Q: The target is a GNAT family N-acetyltransferase from Bacillota.

Target sequence: MELFISEAEIEDASMIIDYLNQVGGESDNLTYGLNECYLNEFEEMEVIQDFIGQENSLLLCGFIDDELVSLLSIQGEQKERLKHIGHFAITVKKEYWNMGIASMMMEEALEMIKETSLKVLDLEVKEDNLSAINLYKKFNFQEIGRYPQMFNVNQKYYDALLMNLYID

Starting minibinder sequence: MRLVRSGRLLSFELGTIYIRLGIVWNAPPDIRVYLAIDRETGRRYRIEVRADEDDEAAIEEFFRRL

Structure prediction before any mutation:
Amino acid sequence: MELFISEAEIEDASMIIDYLNQVGGESDNLTYGLNECYLNEFEEMEVIQDFIGQENSLLLCGFIDDELVSLLSIQGEQKERLKHIGHFAITVKKEYWNMGIASMMMEEALEMIKETSLKVLDLEVKEDNLSAINLYKKFNFQEIGRYPQMFNVNQKYYDALLMNLYID
Amino acid sequence: MRLVRSGRLLSFELGTIYIRLGIVWNAPPDIRVYLAIDRETGRRYRIEVRADEDDEAAIEEFFRRL
Repeated sequence: MELFISEAEIEDASMIIDYLNQVGGESDNLTYGLNECYLNEFEEMEVIQDFIGQENSLLLCGFIDDELVSLLSIQGEQKERLKHIGHFAITVKKEYWNMGIASMMMEEALEMIKETSLKVLDLEVKEDNLSAINLYKKFNFQEIGRYPQMFNVNQKYYDALLMNLYID
Repeated sequence: MRLVRSGRLLSFELGTIYIRLGIVWNAPPDIRVYLAIDRETGRRYRIEVRADEDDEAAIEEFFRRL
């Protein structure tokens, strides 16, 4: 099964909105749920344009047979003292879990950001999302802390692990 | 055809068609793949370029044959 990875373009805005609204409902592991992407197409186009225009930011799309199945973002800080920091997130549509897609997306993202000023990627991961935690450890993310009660899912609170990747 | 700088991967414009290079996993190792969209019609195209081909020439030939 062929995975095509490319940077997002403004023409992808509607597709990305639909993607986010779907994956938010496919697990309890994200900070947002089903249909919680409230941006209209124009607003999403502006978000995409910001990623393209920022040297320390990256938005990657993963496609199988013209379907958007994975999205990876690195949102760089824009204040001068913080520009070495990027906020990392990755999702994969549930139908395509356990096919190595997240690993492929992460490998390409880490290669592409070598040309940037980024020195630190950070992320938060729900404490019981063992699959994602193991994936991040495989790519040398290190646990640096814990955010108590970051997630409220069905009236049950979960901590987030805070993890950093340090880039030479 | 015109080289466009909208991201880090190669991209081109040909009239109303925007063309972007992708990185392909689990495919034959000797091809490069571009996705194109006609901004006026929304029609999308997949263009395979062999390792021994020039990208711009192959892309222009693809659209010339349509």

All structures and binding effects discussed here are computed predictions, not measurements.

In the binder's second strand, Leu21 makes a backbone hydrogen bond to target Ser6. What does Leu21 to Asp do?

A: Computed binding goes down sharply from the starting design, which remains the reference. The variant has no reliable pose, so contacts offer no explanation. An added negative charge may be unwelcome against this acidic target.

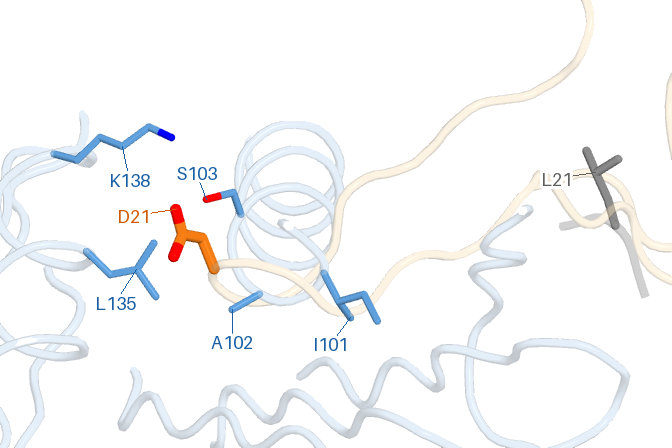
Leu21 to Asp, overlaid on the reference pose, with the old side chain gray, the new one orange, and target residues including Ile101, Leu135 and Lys138 blue. Only one of the repeated predictions is pictured each time, with dashes for its possible hydrogen bonds; the text counts only contacts that most of the models share.

Q: Binder loop residue Trp25 pairs its backbone with target Leu3, lies against Met104, Glu107 and Glu108, and hydrogen-bonds to Glu108. What about Trp25 to Pro?

A: Predicted affinity rises, and this variant becomes the reference. Proline rests against target Leu3, Ile5 and Met104. The tryptophan's hydrogen bonds disappear, as does one from binder Asn26 to target Met1. A compact, rigid ring on this hydrophobic patch probably outweighs those losses.

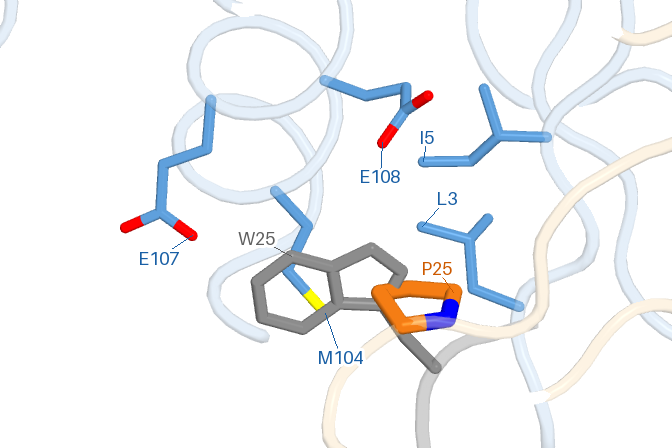
Trp25 to Pro, with target Leu3, Ile5, Met104, Glu107 and Glu108.

Q: In this reference, the binder's loop residue Ser6 has no lasting target contact. How does Ser6 to Asp fare?

A: It brings a predicted loss. Aspartate finds no partner either, the pose shifts, and binder Arg39 loses its salt bridge to target Glu9, though other contacts form. Repulsion from the acidic surface may contribute.

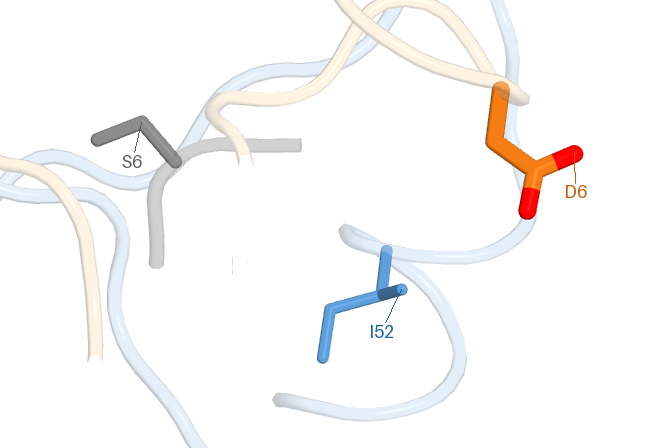
Ser6 to Asp near target Ile52, with the reference binder overlaid on the new pose.

Q: Arg20, in the binder's second strand, touches target Phe4, Ser6, Glu9 and Phe63, hydrogen-bonds to Ser6 and the Glu7 backbone, and forms a salt bridge with Asp12. What follows from Arg20 to Gln?

A: Predicted binding is weaker. In a shifted pose, glutamine hydrogen-bonds to target Glu9 and the Glu7 backbone. Being shorter and neutral, it gives up the packing and the salt bridge, which likely accounts for the difference.

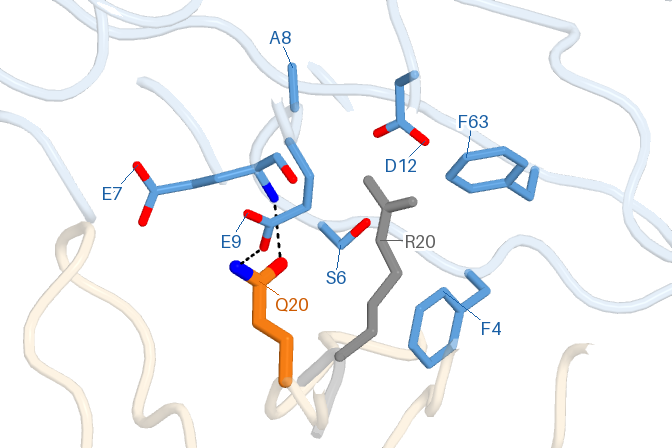
Arg20 to Gln, with target Phe4, Glu7, Glu9, Asp12 and Phe63.

Q: Binder loop residue Gly22 only grazes target Phe4, Ile5 and Ser6. And Gly22 to Ser?

A: The predicted loss is large, and no dependable pose emerges. The loop may need glycine's backbone freedom, or there may be no room for a side chain beside the target strand.

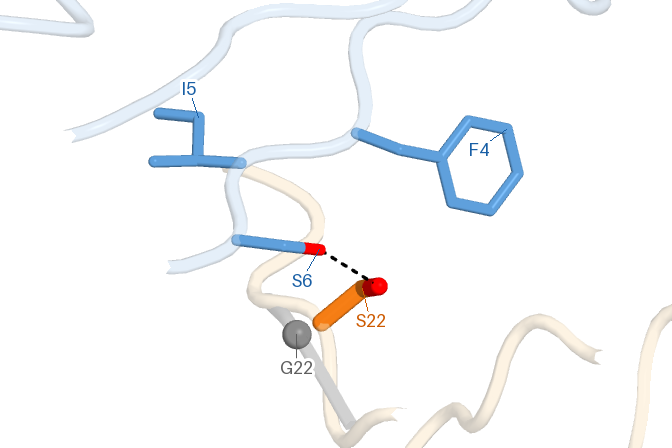
Gly22 to Ser, with target Phe4, Ile5 and Ser6.

Q: Gly7, also in a binder loop, makes no consistent target contact. What happens with Gly7 to Ser?

A: The modelled interaction gets weaker. Serine brushes target Glu7, the binder moves, and its Arg20 loses hydrogen bonds to target Ser6 and Glu7. Glycine perhaps allows a loop shape that keeps Arg20 seated.

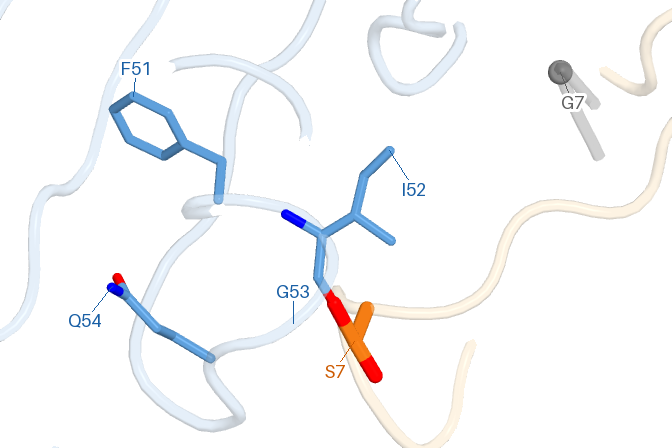
Gly7 to Ser near target Phe51 through Gln54, with the reference binder overlaid on the new pose.

Q: Ile19, in the binder's second strand, just reaches target Glu9. Does Ile19 to Val matter?

A: Computed binding is essentially unchanged, so the reference keeps isoleucine. Valine has no persistent target contact, suggesting that the extra carbon adds little at the interface.

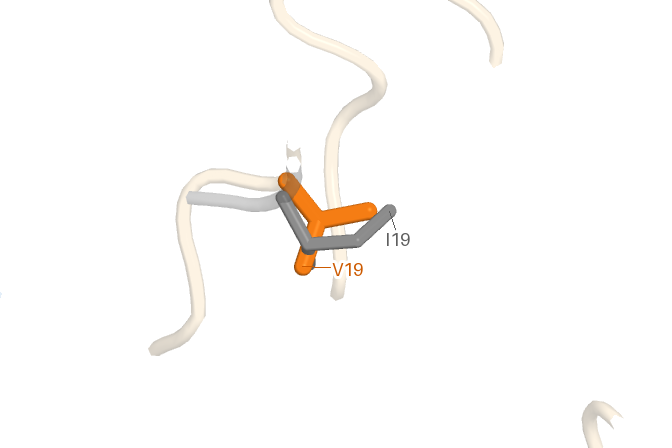
Ile19 to Val, with no target residue near enough to draw.

Q: Binder Arg20 still bridges to target Asp12 and lies against Phe4 and Phe63. How about Arg20 to Ile?

A: Predicted affinity falls steeply, and the binder cannot be placed with confidence. Isoleucine is hydrophobic, but its short, branched side chain presumably cannot replace arginine's reach, charge and hydrogen bonds.

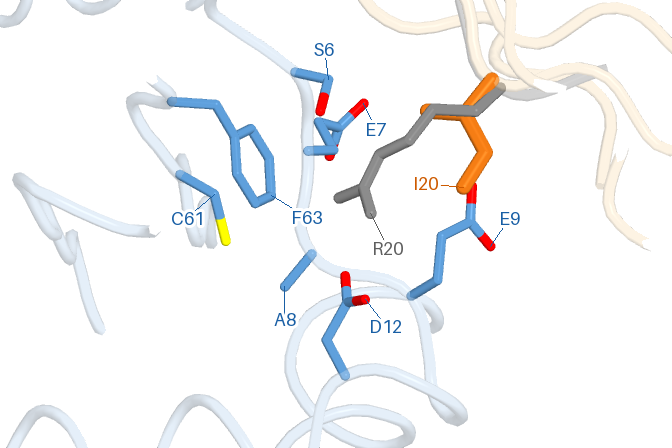
Arg20 to Ile, with target Ser6, Glu7, Glu9, Asp12 and Phe63.

Q: And Arg20 to Lys, starting from those same contacts?

A: Computed binding goes down. Lysine keeps the salt bridge to target Asp12, the bond to the Glu7 backbone and contact with Ser6 and Glu9. However, the pose shifts, and it lacks the Ser6 hydrogen bond and the packing against Phe4 and Phe63. Charge alone seems insufficient without arginine's broad, flat tip.

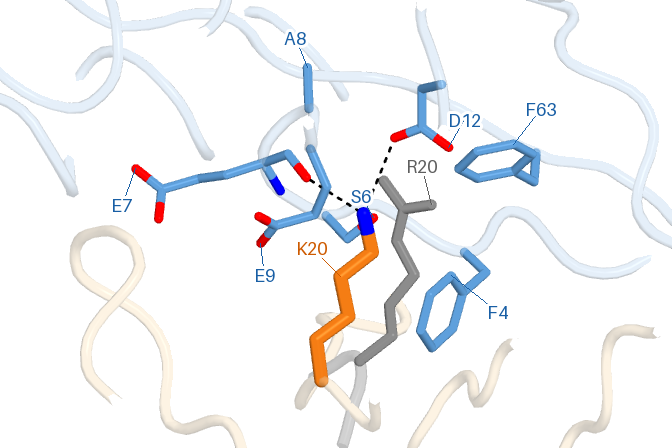
Arg20 to Lys, with target Phe4, Ser6, Glu7, Asp12 and Phe63.

Q: Binder loop residue Ile23 pairs its backbone with target Ile5 and leans on Glu108. What does Ile23 to Tyr give?

A: A predicted loss. Tyrosine preserves those contacts and adds packing against target Ile5, but the binder shifts, and its Arg20 and Ile37 lose touch with target Phe63 and Phe4, respectively. The bulkier ring may fit locally at the expense of the wider interface.

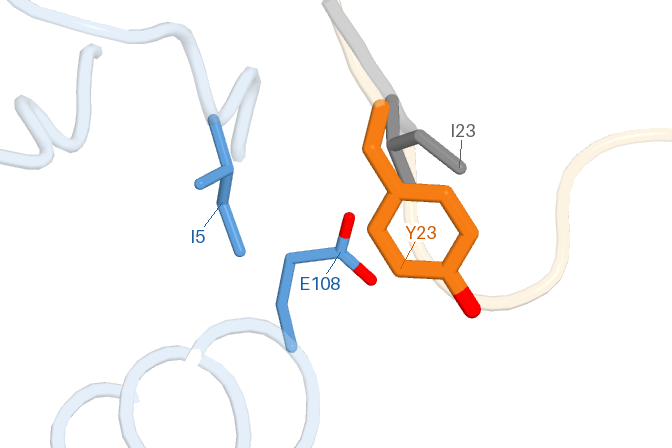
Ile23 to Tyr, with target Ile5 and Glu108.

Q: Glu13, in the binder's first strand, has no regular partner on the target. What comes of Glu13 to Arg?

A: Predicted binding is stronger, and Arg13 joins Pro25 in the reference. It forms salt bridges with target Glu9 and Glu11. As the pose adjusts, binder Arg8 gains contacts with target Glu55, Ser57 and Met112, while binder Arg20 gives up some of its own. Reversing the charge probably turns repulsion from this acidic patch into attraction.

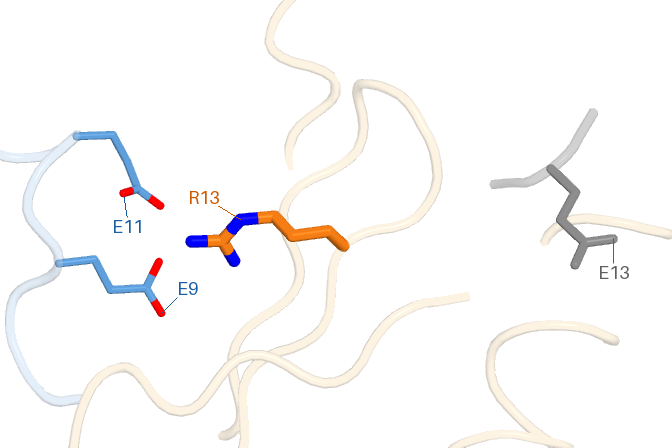
Glu13 to Arg near target Glu9 and Glu11, with the earlier binder overlaid on the new pose.

Q: Binder Arg20 now touches target Phe4, Ser6 and Glu9, with salt bridges to Glu9 and Asp12. What is the effect of Arg20 to Asn?

A: The modelled interaction gets much weaker, with no trustworthy pose. Asparagine likely lacks both the length and the charge to engage those carboxylates.

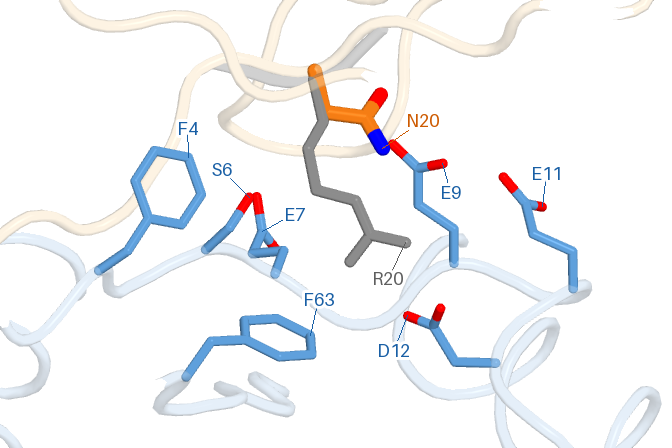
Arg20 to Asn, overlaid on the reference pose, with target Phe4, Ser6, Glu9 and Asp12.

Q: Binder loop residue Arg8 holds target Glu7 through a salt bridge, a backbone hydrogen bond and packing. It also touches Met112 and bonds to the backbones of Glu55 and Ser57. What about Arg8 to Ala?

A: Computed binding goes down a long way. Alanine maintains none of those contacts, and the pose shifts. Binder Leu9 leaves target Met112, and binder Ser11 loses its hydrogen bond to target Glu9. The long arginine appears to anchor this whole loop.

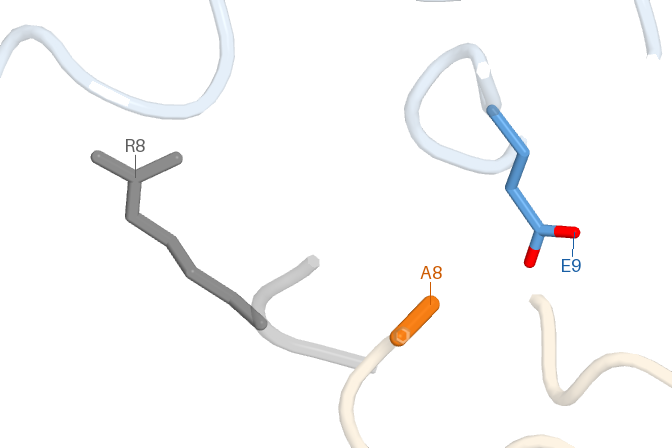
Arg8 to Ala near target Glu9, with the reference binder overlaid on the new pose.

Q: The binder's Ser6 now skims target Ala8, Glu9 and Ile52. How does Ser6 to Thr compare?

A: Predicted affinity stays about level, and serine is retained. Threonine makes only glancing contact with target Glu9 and Ile52, so its added methyl group seems to matter little.

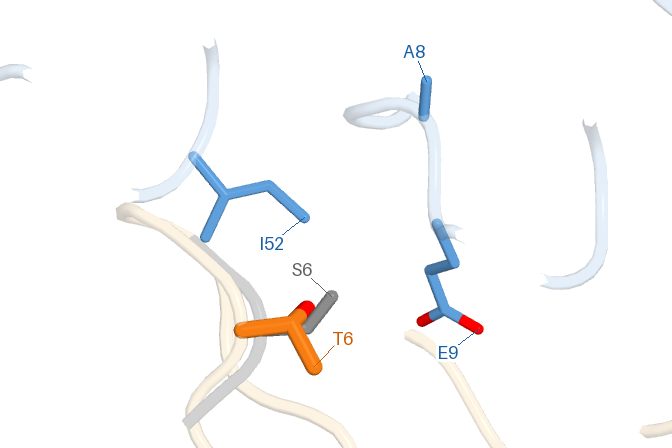
Ser6 to Thr, with target Ala8, Glu9 and Ile52.

Q: Binder Gly7 lightly touches target Glu7 and Ile52 in this reference. What does Gly7 to Ser do here?

A: Predicted binding is far weaker. Serine makes no stable target contact, and binder Ser11 loses its hydrogen bond to target Glu9. That hardly explains so large an effect, though both serine variants suggest that the loop's shape depends on glycine.

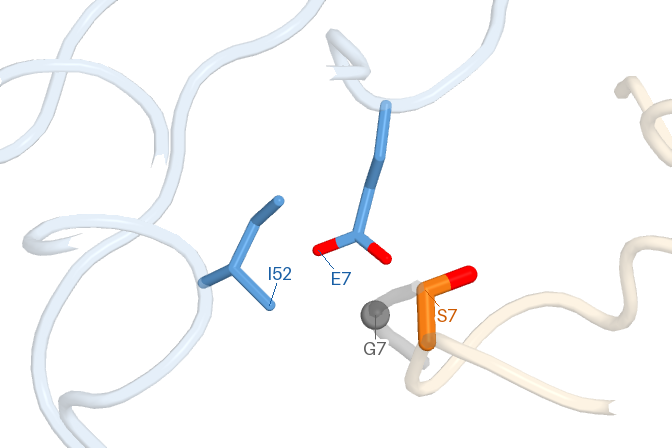
Gly7 to Ser, with target Glu7 and Ile52.

Q: Leu35, in the binder's third strand, sits against target Phe4. What happens with Leu35 to Arg?

A: There is a predicted gain, and the replacement enters the reference. Arginine still contacts target Phe4 and adds salt bridges to Glu2 and Asp66, while binder Arg20 regains target Phe63. The new side chain's hydrocarbon stem probably does leucine's job as its charged tip reaches the nearby acids.

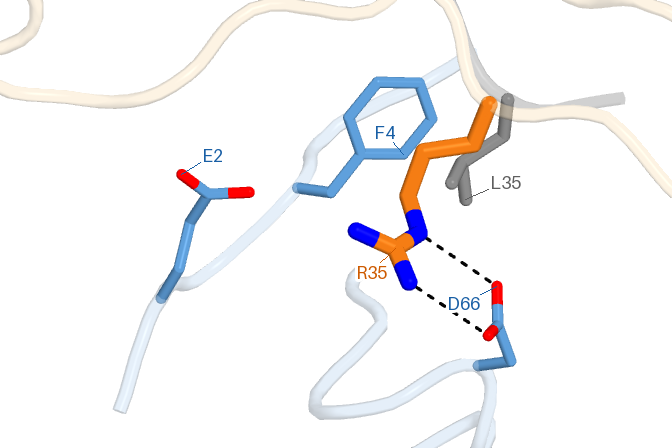
Leu35 to Arg, with target Glu2, Phe4 and Asp66.

Q: Binder Leu21 has its backbone hydrogen bond to target Ser6. How does Leu21 to Arg turn out?

A: Computed binding holds roughly steady, so leucine stays. The backbone bond persists, binder Arg20 gains a hydrogen bond to target Ser6, and binder Arg13 loses its bridge to target Glu9. A backbone contact plausibly leaves some freedom in the side chain, although aspartate shows there are limits.

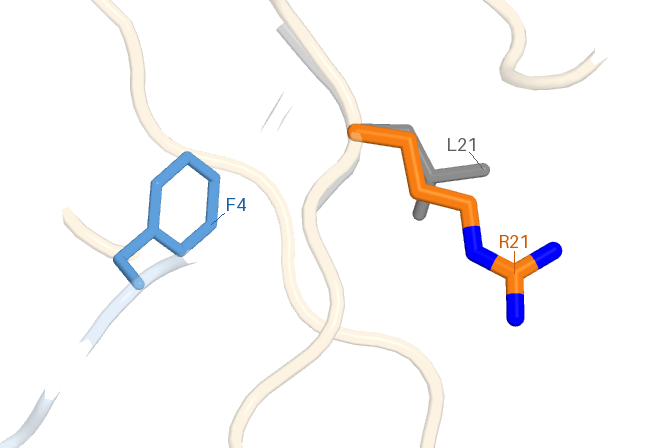
Leu21 to Arg, with target Phe4.

Q: Which design ranks highest overall?

A: The one combining Trp25 to Pro, Glu13 to Arg and Leu35 to Arg. Its predicted binding is far stronger than the starting design's, and its interface is modelled with confidence.

Final sequence: MRLVRSGRLLSFRLGTIYIRLGIVPNAPPDIRVYRAIDRETGRRYRIEVRADEDDEAAIEEFFRRL

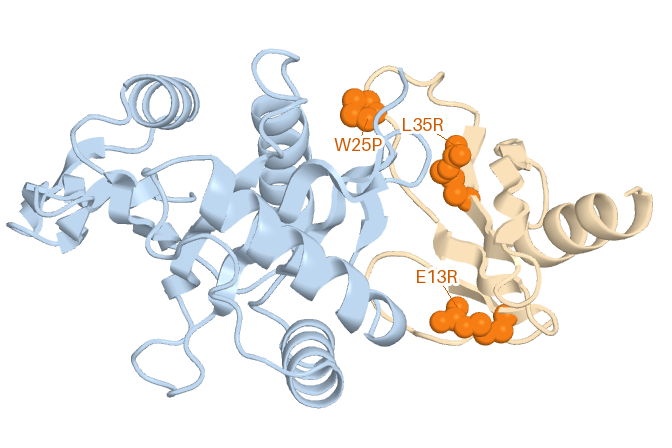
The whole final complex, with the target pale blue, the binder pale orange, and side chains that differ from the start as orange spheres.

Q: What does this target want from a binder?

A: The predictions favor long, positive side chains placed where they reach the target's acids: binder Arg8 at Glu7, Arg13 at Glu9 and Glu11, Arg20 at Asp12, and Arg35 at Glu2 and Asp66. Arginine often supplies packing too, and even lysine falls short at position 20.

They also favor backbone hydrogen bonds from binder positions 21 and 23 to target Ser6 and Ile5, nonpolar contact around target Phe4, and a compact proline at binder position 25 against target Leu3, Ile5 and Met104.

On the binder, they argue against acidic residues at positions 6, 13 and 21, tyrosine's bulk at 23, shortening Arg8 or Arg20, and serine in place of Gly7 or Gly22.